A binder for this site has to cover exposed hydrophobic side chains while also accommodating the acidic groups beside them, which are costly to bury without a partner. The target is a polymerase beta nucleotidyltransferase domain-containing protein from candidate division NC10, and the binder is a nanobody. None of these designs has been made or assayed, so structures and binding effects alike are predictions.

Target sequence: MPDRKPWTLDEIRERLAPHLKAAGARRAIIFGSYARGEADAWSDLDLVIIADTSLPFPERFKSFRGVFEAYRRAMEILVYTPDEFSHMIEAENPFIEQVLKDGVTIYEG

Starting nanobody: EVQLLESGGGEVQPGGSLRLSCAASGFISSRDSMSWYRQAPGKQREWVSTIARSGATFYAESVKGRFTISRDNAKNTLYLQMSSLRAEDTAVYYCAKTDMRLVDDGLPYESWGQGTLVTVKP

Here is the predicted structure of the unmutated complex.
């Protein structure tokens, strides 16, 4: 079947940033295969989003459905509040440290 | 498909402790978050706690400092250690698995257990 290519980081930044802003993101960071330049057309777009929210952790990603509608491919969305993100950095959380090391910020408000 | 089975509920005095377990009979992906929810009679199910793929833990304000979520990857088991229990903690407790993914045709994948009853006596 026809080969499908992953979006470039520039395409992702340009096309998704308005939707990230509209959904209330303060910052959005790509991690995983897209950040490492290893994505194929079937790879999830993995995002860490920093946003103000009072929602339970497992419900937060649903607020970013508009970003998915602009992207139309599988994505994983992990949402942290600014305080939670700062705490994880201070605690040297291994996942967040890797995100900061290898991740690519695509939106910062 | 993952099957989730909660256990460890029972009756306890106020101020007491219980440890709930949730055994999974199937693969838990590294992308999955594991959560505890609870539902008191006549109320909506409410979120209690989550352990995320990062290992970070999150708690509803009503349980912070009293409940601790953890998991044992070797046993494929999620735990909720509850202490300083109060009457308002009386509920059926459910574990749940979600993958935090948005996909073209699907709702997020979720799996739920059948629940275990915790009763805190007056």
């Amino acid at each position: 079947m026809p080969d499908r290519k992953p979006w470039t980081l520039d395409e992702i930044r340009e096309r998704l940033a308005p939707h990230l802003k509209a959904a209330g993101a303060r910052r959005a960071i790509i991690f995983g295969s897209y950040a490492r330049g290893e994505a194929d057309a079937w790879s999830d777009l993995d995002l860490v989003i920093i946003a103000d929210t009072s929602l339970p952790f497992p419900e937060r990603f649903k607020s970013f459905r508009g970003v998915f509608e602009a992207y139309r491919r599988a994505m994983e969305i992990l949402v942290y509040t600014p305080d939670e993100f700062s705490h994880m950095i201070e605690a040297e959380n291994p996942f967040i440290e890797q995100v900061l090391k290898d991740g690519v910020t695509i939106y910062e408000g | 498909e993952v099957q989730l089975l909660e256990s460890g509920g029972g009756e306890v005095q106020p101020g007491g402790s219980l440890r709930l377990s949730c055994a999974a009979s199937g693969f838990i992906s590294s992308r999955d978050s594991m959560s505890w929810y609870r539902q008191a009679p006549g109320k909506q199910r409410e979120w209690v706690s989550t352990i995320a793929r990062s290992g970070a833990t999150f708690y509803a304000e009503s349980v912070k400092g009293r409940f601790t979520i953890s998991r044992d990857n070797a046993k494929n088991t999620l735990y909720l250690q509850m202490s300083s229990l109060r009457a308002e903690d009386t509920a059926v407790y459910y574990c749940a698995k979600t993958d935090m993914r948005l996909v073209d045709d699907g709702l997020p994948y979720e799996s739920w257990g059948q629940g275990t009853l915790v009763t805190v006596k007056p």

Numbering runs sequentially along each chain, without an antibody scheme. At the start, the binder's CDR2 lies against target Phe57, its CDR3 covers target Phe61 and makes backbone hydrogen bonds to a strand, and its arginines meet target Asp44, Asp46 and Glu76. Each variant is built from the best design so far, the incumbent, and compared with it.

The first variant combines Thr50 to Met with Arg101 to Trp. Thr50 in CDR2 rests on target Phe57, while Arg101 in CDR3 forms a salt bridge with target Asp44 and touches Glu76. Predicted affinity falls sharply. Met50 adds target Pro58, but Trp101 finds no stable partner and the binder shifts position. Losing the charge pair is a plausible cause, although the edits cannot be separated.

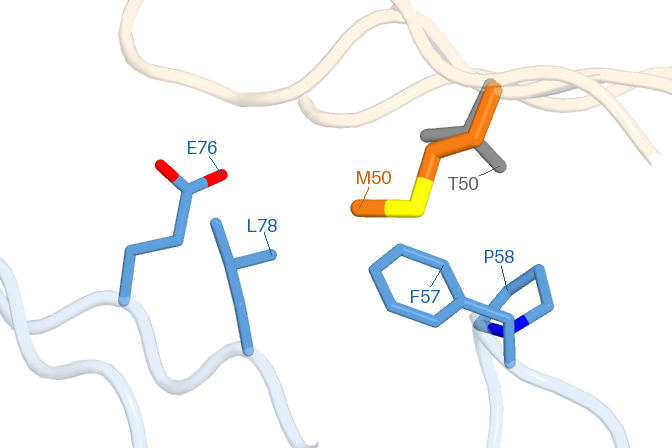
Thr50 to Met near target Phe57 and Pro58, with the old binder overlaid on the new pose, the old side chain gray, the new one orange and target residues blue. In every panel, a dashed line is a polar contact in that particular model; a bond that most other predictions lack is treated as absent in the text.

Ser54 to Gln comes together with Val103 to Thr. Ser54 in CDR2 has a backbone hydrogen bond to target Asn93 and touches Phe95; Val103 in CDR3 meets target Ala74. The pair is favored by the calculation and becomes the incumbent. Both new residues keep those contacts, and Gln54 also reaches target Pro94. Either edit could account for the gain on this evidence.

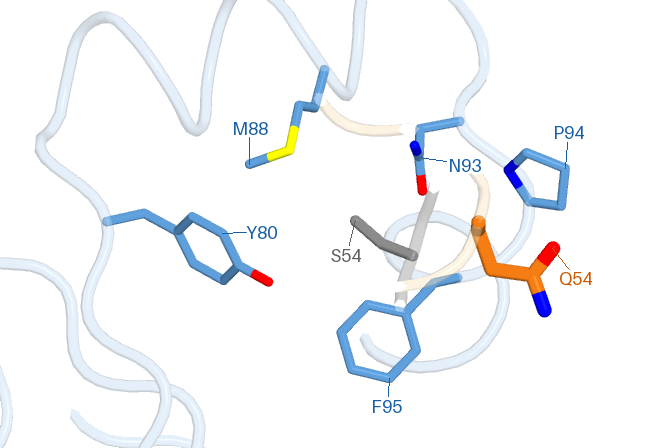
Ser54 to Gln, with target Asn93, Pro94 and Phe95.

Ser33 to Ala alters a CDR1 residue with no lasting target contact. Predicted affinity rises, and the edit is carried forward. Ala33 has no lasting contact either, though binder Met100 picks up target Pro58, as in the starting model. The contacts offer little explanation; removing the hydroxyl may help the binder's own loops settle.

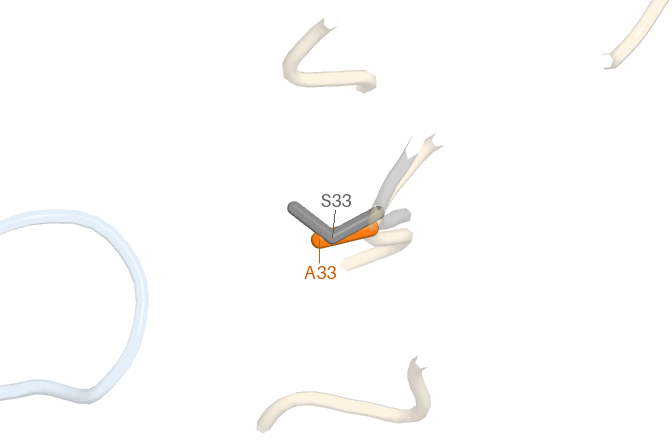
Ser33 to Ala, with no target residue near enough to show.

Gln54 to Ser restores the original residue where glutamine touches target Asn93, Pro94 and Phe95. This variant is strongly disfavored by the calculation. Serine keeps the hydrogen bond and Phe95 but misses Pro94, and binder Arg53 leaves target Phe31. Position 54 therefore matters by itself, although the cause could lie in either packing or loop conformation.

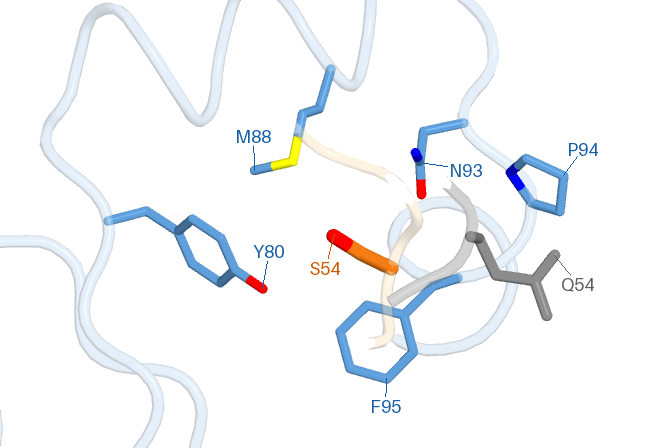
Gln54 to Ser beside target Asn93, Pro94 and Phe95.

Pro108 to Gly removes a CDR3 ring that lies against target Phe61. Predicted affinity decreases. Glycine only grazes Phe61, and binder Gln54 loses target Asn93 and Pro94, though binder Tyr37 gains a hydrogen bond to target Glu59. Proline probably supplies both a nonpolar surface and a restraint on the loop.

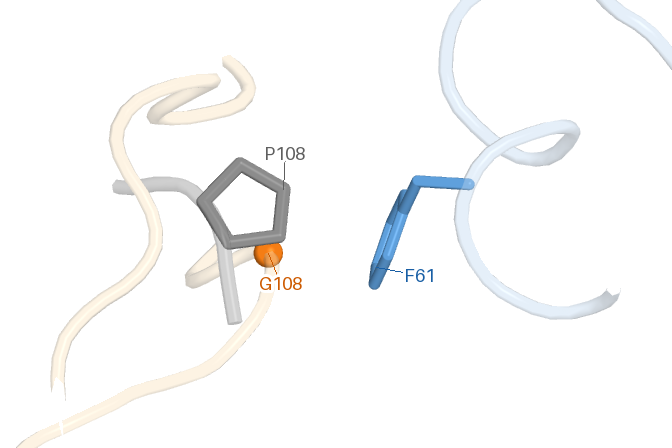
Pro108 to Gly next to target Phe61.

Met100 to Ile changes a CDR3 side chain lying among target Pro58, Glu76 and Leu78. The result is a large fall in predicted affinity. Isoleucine retains Glu76 and Leu78 but loses Pro58. Both side chains are hydrophobic, so shape is the likely issue: methionine is long and flexible, whereas isoleucine branches close to the backbone.

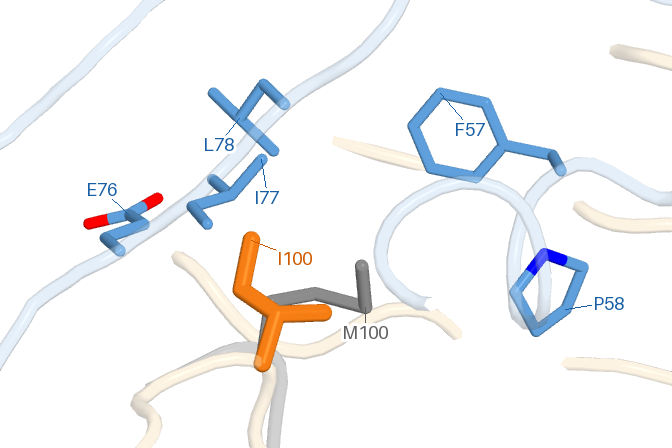
Met100 to Ile among target Pro58, Glu76 and Leu78.

Thr50 to Val is paired with Arg101 to Ile. The threonine touches target Phe57, and the arginine pairs with target Asp44. Predicted affinity decreases steeply. Val50 adds target Pro58, while Ile101 lies against target Asp44 and Glu76 with no salt bridge. Covering carboxylates with hydrocarbon is probably costly, but Val50 may share the blame.

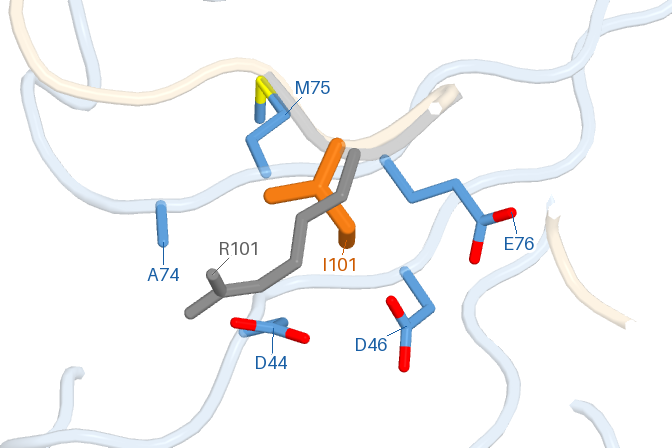
Arg101 to Ile, with target Asp44, Asp46 and Glu76.

Thr103 to Ser takes a methyl group from a residue that, in the incumbent, only brushes target Phe68. Predicted affinity is essentially unchanged, and Thr103 stays. Serine makes glancing contact with target Phe68 and Ala74, suggesting that the methyl contributes little.

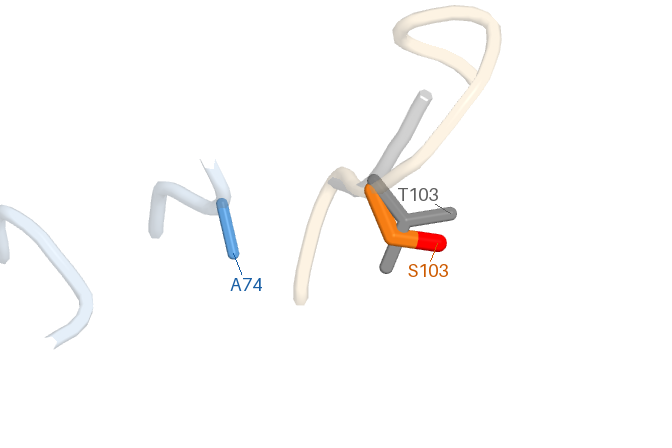
Thr103 to Ser near target Ala74.

Phe58 to Leu replaces a CDR2 ring that sits against target Phe57, Tyr80 and Glu84. The edit is disfavored by the calculation. Leucine reaches the same partners, but binder Trp47 loses target Pro58, and binder Gln54 loses target Asn93 and Pro94. A broad, flat ring may seat this face better against the target's aromatics.

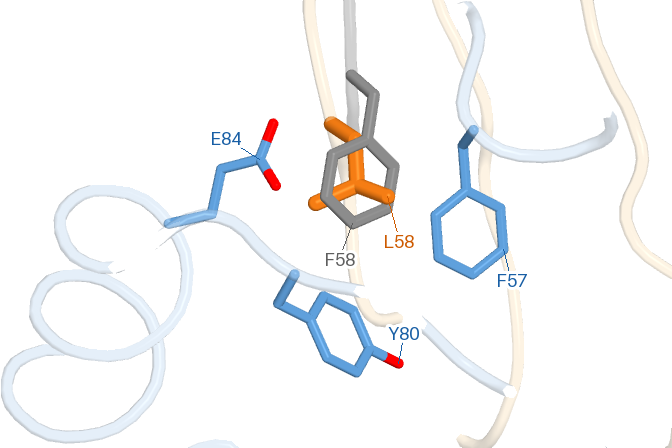
Phe58 to Leu against target Phe57, Tyr80 and Glu84.

Phe58 to Ile puts a differently branched side chain in place of that same ring. Predicted affinity falls. Isoleucine keeps target Phe57, Tyr80 and Glu84, yet the binder's contacts from Trp47 to target Pro58 and from Gln54 to target Pro94 again disappear. Together, the two aliphatic replacements suggest that hydrophobicity alone is insufficient here.

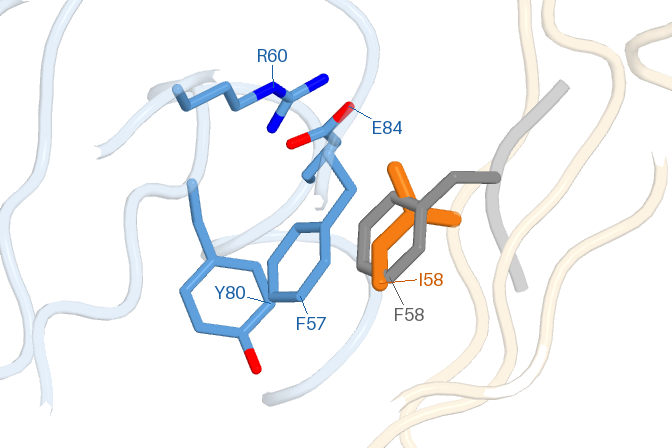
Phe58 to Ile, with target Phe57, Arg60, Tyr80 and Glu84.

Leu107 to Met alters another CDR3 contact with target Phe61. Predicted affinity holds about level, so the incumbent keeps leucine. Methionine lies on the same ring, and either nonpolar side chain seems adequate to cover it.

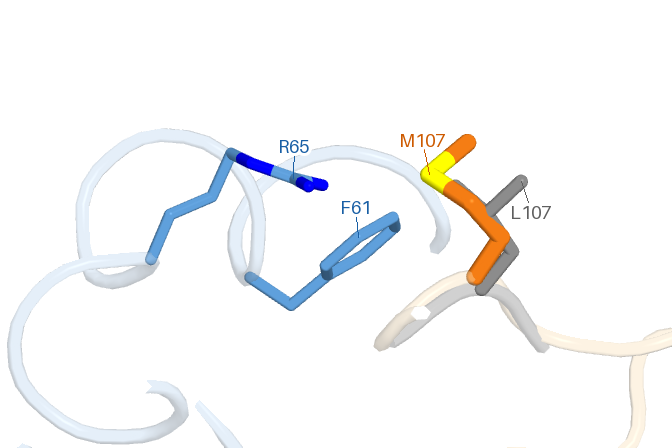
Leu107 to Met near target Phe61 and Arg65.

Arg101 to Tyr changes only the binder's salt-bridge partner for target Asp44. Predicted affinity decreases. Tyrosine touches target Asp44 and Ala74 but offers no positive charge, and binder Met100 loses target Glu76. With position 101 isolated, the case for the charge pair grows stronger.

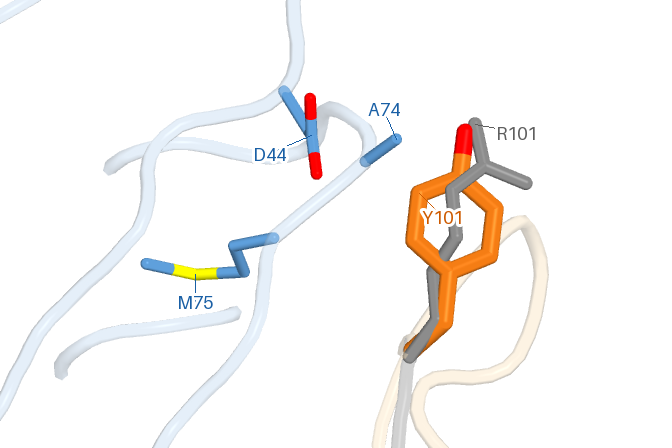
Arg101 to Tyr beside target Asp44, Ala74 and Met75.

Asp104 to Glu lengthens a CDR3 acid that lightly touches target Phe68. The calculation shows no clear preference, and Asp104 remains. Glutamate merely skims target Arg4 and Phe68, apparently too loosely to form a useful charge pair.

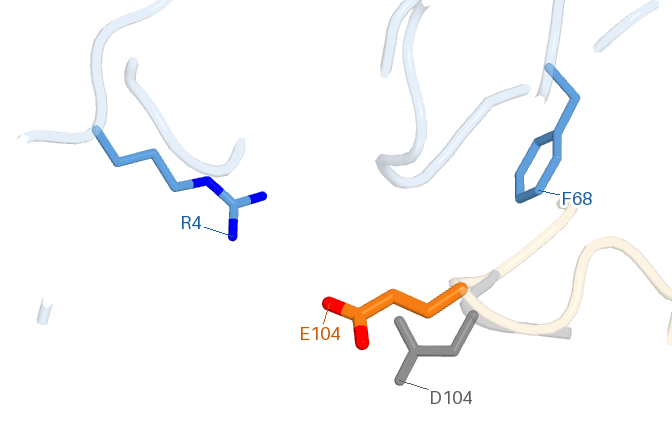
Asp104 to Glu, with target Arg4 and Phe68.

Arg31 to Gly deletes a CDR1 side chain that leans on target Glu76 in the incumbent. This variant is disfavored by the calculation. Glycine scarcely reaches Glu76, and binder Arg53 loses target Phe31. Lost packing, less positive charge near the acids and a looser loop could all contribute.

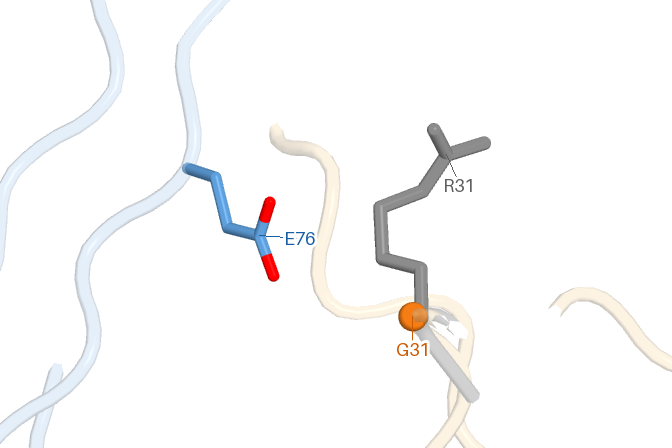
Arg31 to Gly next to target Glu76.

Arg101 to Trp is combined with Leu107 to Ile, changing the residues that meet target Asp44 and Phe61, respectively. Predicted affinity falls a long way. Tryptophan touches Asp44 without a salt bridge, and Ile107 has no persistent target contact. Both a charged and a nonpolar contact are gone, and their shares of the loss are unresolved.

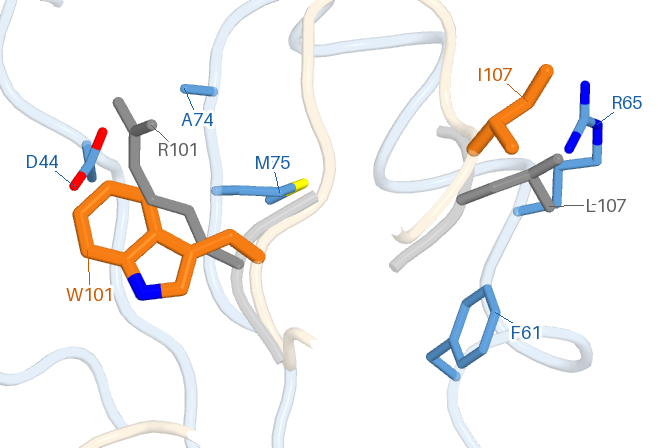
Arg101 to Trp and Leu107 to Ile, with target Asp44, Phe61 and Ala74.

Asp104 to Leu removes the charge from the residue at the fringe of target Phe68. Predicted affinity hardly moves, and the edit is not kept. Leucine only brushes target Phe68 and Arg72. Since acidic and nonpolar residues fare alike, this position probably lies outside the working interface.

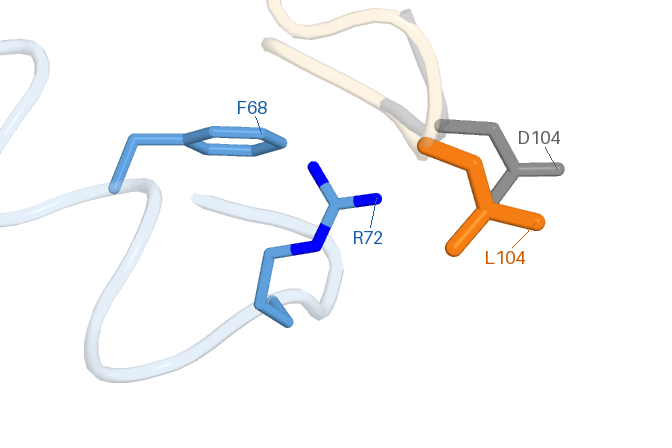
Asp104 to Leu near target Phe68 and Arg72.

Met100 to Arg introduces a charge where methionine contacts target Pro58, Glu76 and Leu78. Predicted affinity decreases. Arginine forms a salt bridge with Glu76 and keeps Leu78 but, like isoleucine, loses Pro58. The new charge pair apparently fails to repay the lost nonpolar fit and the cost of stripping water from the charges.

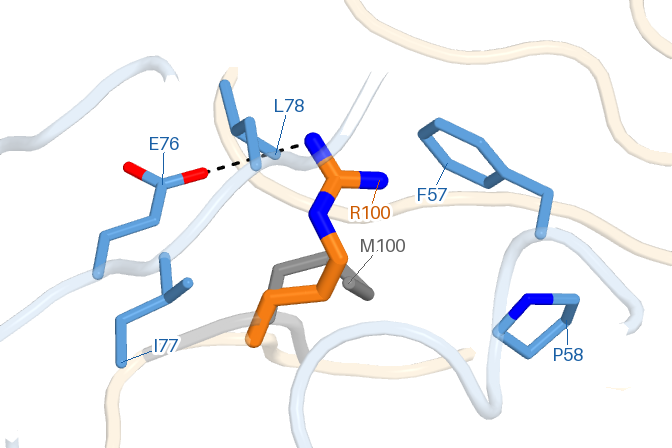
Met100 to Arg among target Pro58, Glu76 and Leu78.

Gln54 to Gly removes the side chain lying on target Pro94 and Phe95, beside the backbone hydrogen bond to Asn93. Predicted affinity increases, making this variant the incumbent. Glycine gives up the packing but keeps the bond, and binder Arg53 gains its own backbone hydrogen bond to target Asn93 while leaving Phe31. Glycine's conformational freedom may let the loop fit more closely. Serine, with neither that freedom nor glutamine's reach, would then be the poorest of the three.

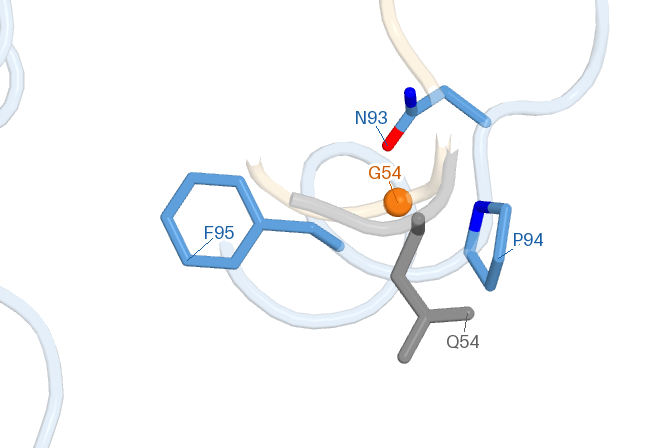
Gln54 to Gly beside target Asn93, Pro94 and Phe95.

Arg53 to Thr shortens a CDR2 residue that pairs with target Glu76, bonds to Asn93 and touches Phe95. The edit is disfavored by the calculation. Threonine retains only Phe95. Binder Arg31 forms salt bridges with target Asp46 and Glu76, but these seem not to replace what Arg53 provides.

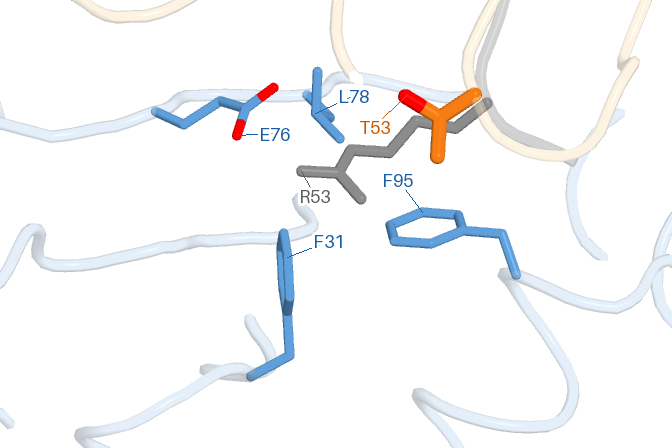
Arg53 to Thr, with target Phe31, Glu76, Leu78 and Phe95.

The best design overall carries Ser33 to Ala, Ser54 to Gly (by way of Gln) and Val103 to Thr. It is strongly favored by the calculation over the starting nanobody, and its interface is modelled with confidence.

Final nanobody: EVQLLESGGGEVQPGGSLRLSCAASGFISSRDAMSWYRQAPGKQREWVSTIARGGATFYAESVKGRFTISRDNAKNTLYLQMSSLRAEDTAVYYCAKTDMRLTDDGLPYESWGQGTLVTVKP

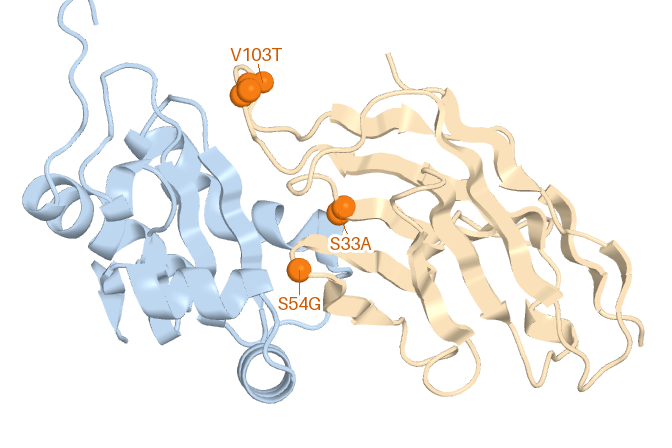
The final complex, with the target pale blue, the binder pale orange and side chains that differ from the start as orange spheres.

For this target, the predictions favor well-fitted nonpolar side chains bordered by positive charge. Binder position 58 prefers an aromatic ring against target Phe57 and Tyr80, and position 100 prefers flexible methionine between target Pro58 and Leu78. Target Phe61 is well covered by binder Pro108, with leucine or methionine at 107. Binder Trp47 and Leu102 also pack into the modelled interface, though neither is varied. On the acidic side, the calculation favors binder Arg101 for target Asp44, and binder Arg31 and Arg53 near target Glu76.

Glycine is the preferred residue at binder position 54, where backbone hydrogen bonds engage target Asn93, and alanine is preferred to serine at 33. Positions 103 and 104 tolerate the changes tried. The predictions argue against neutral replacements for the interface arginines, serine at 54, branched aliphatic residues at 58, isoleucine or arginine at 100, and glycine in place of Pro108.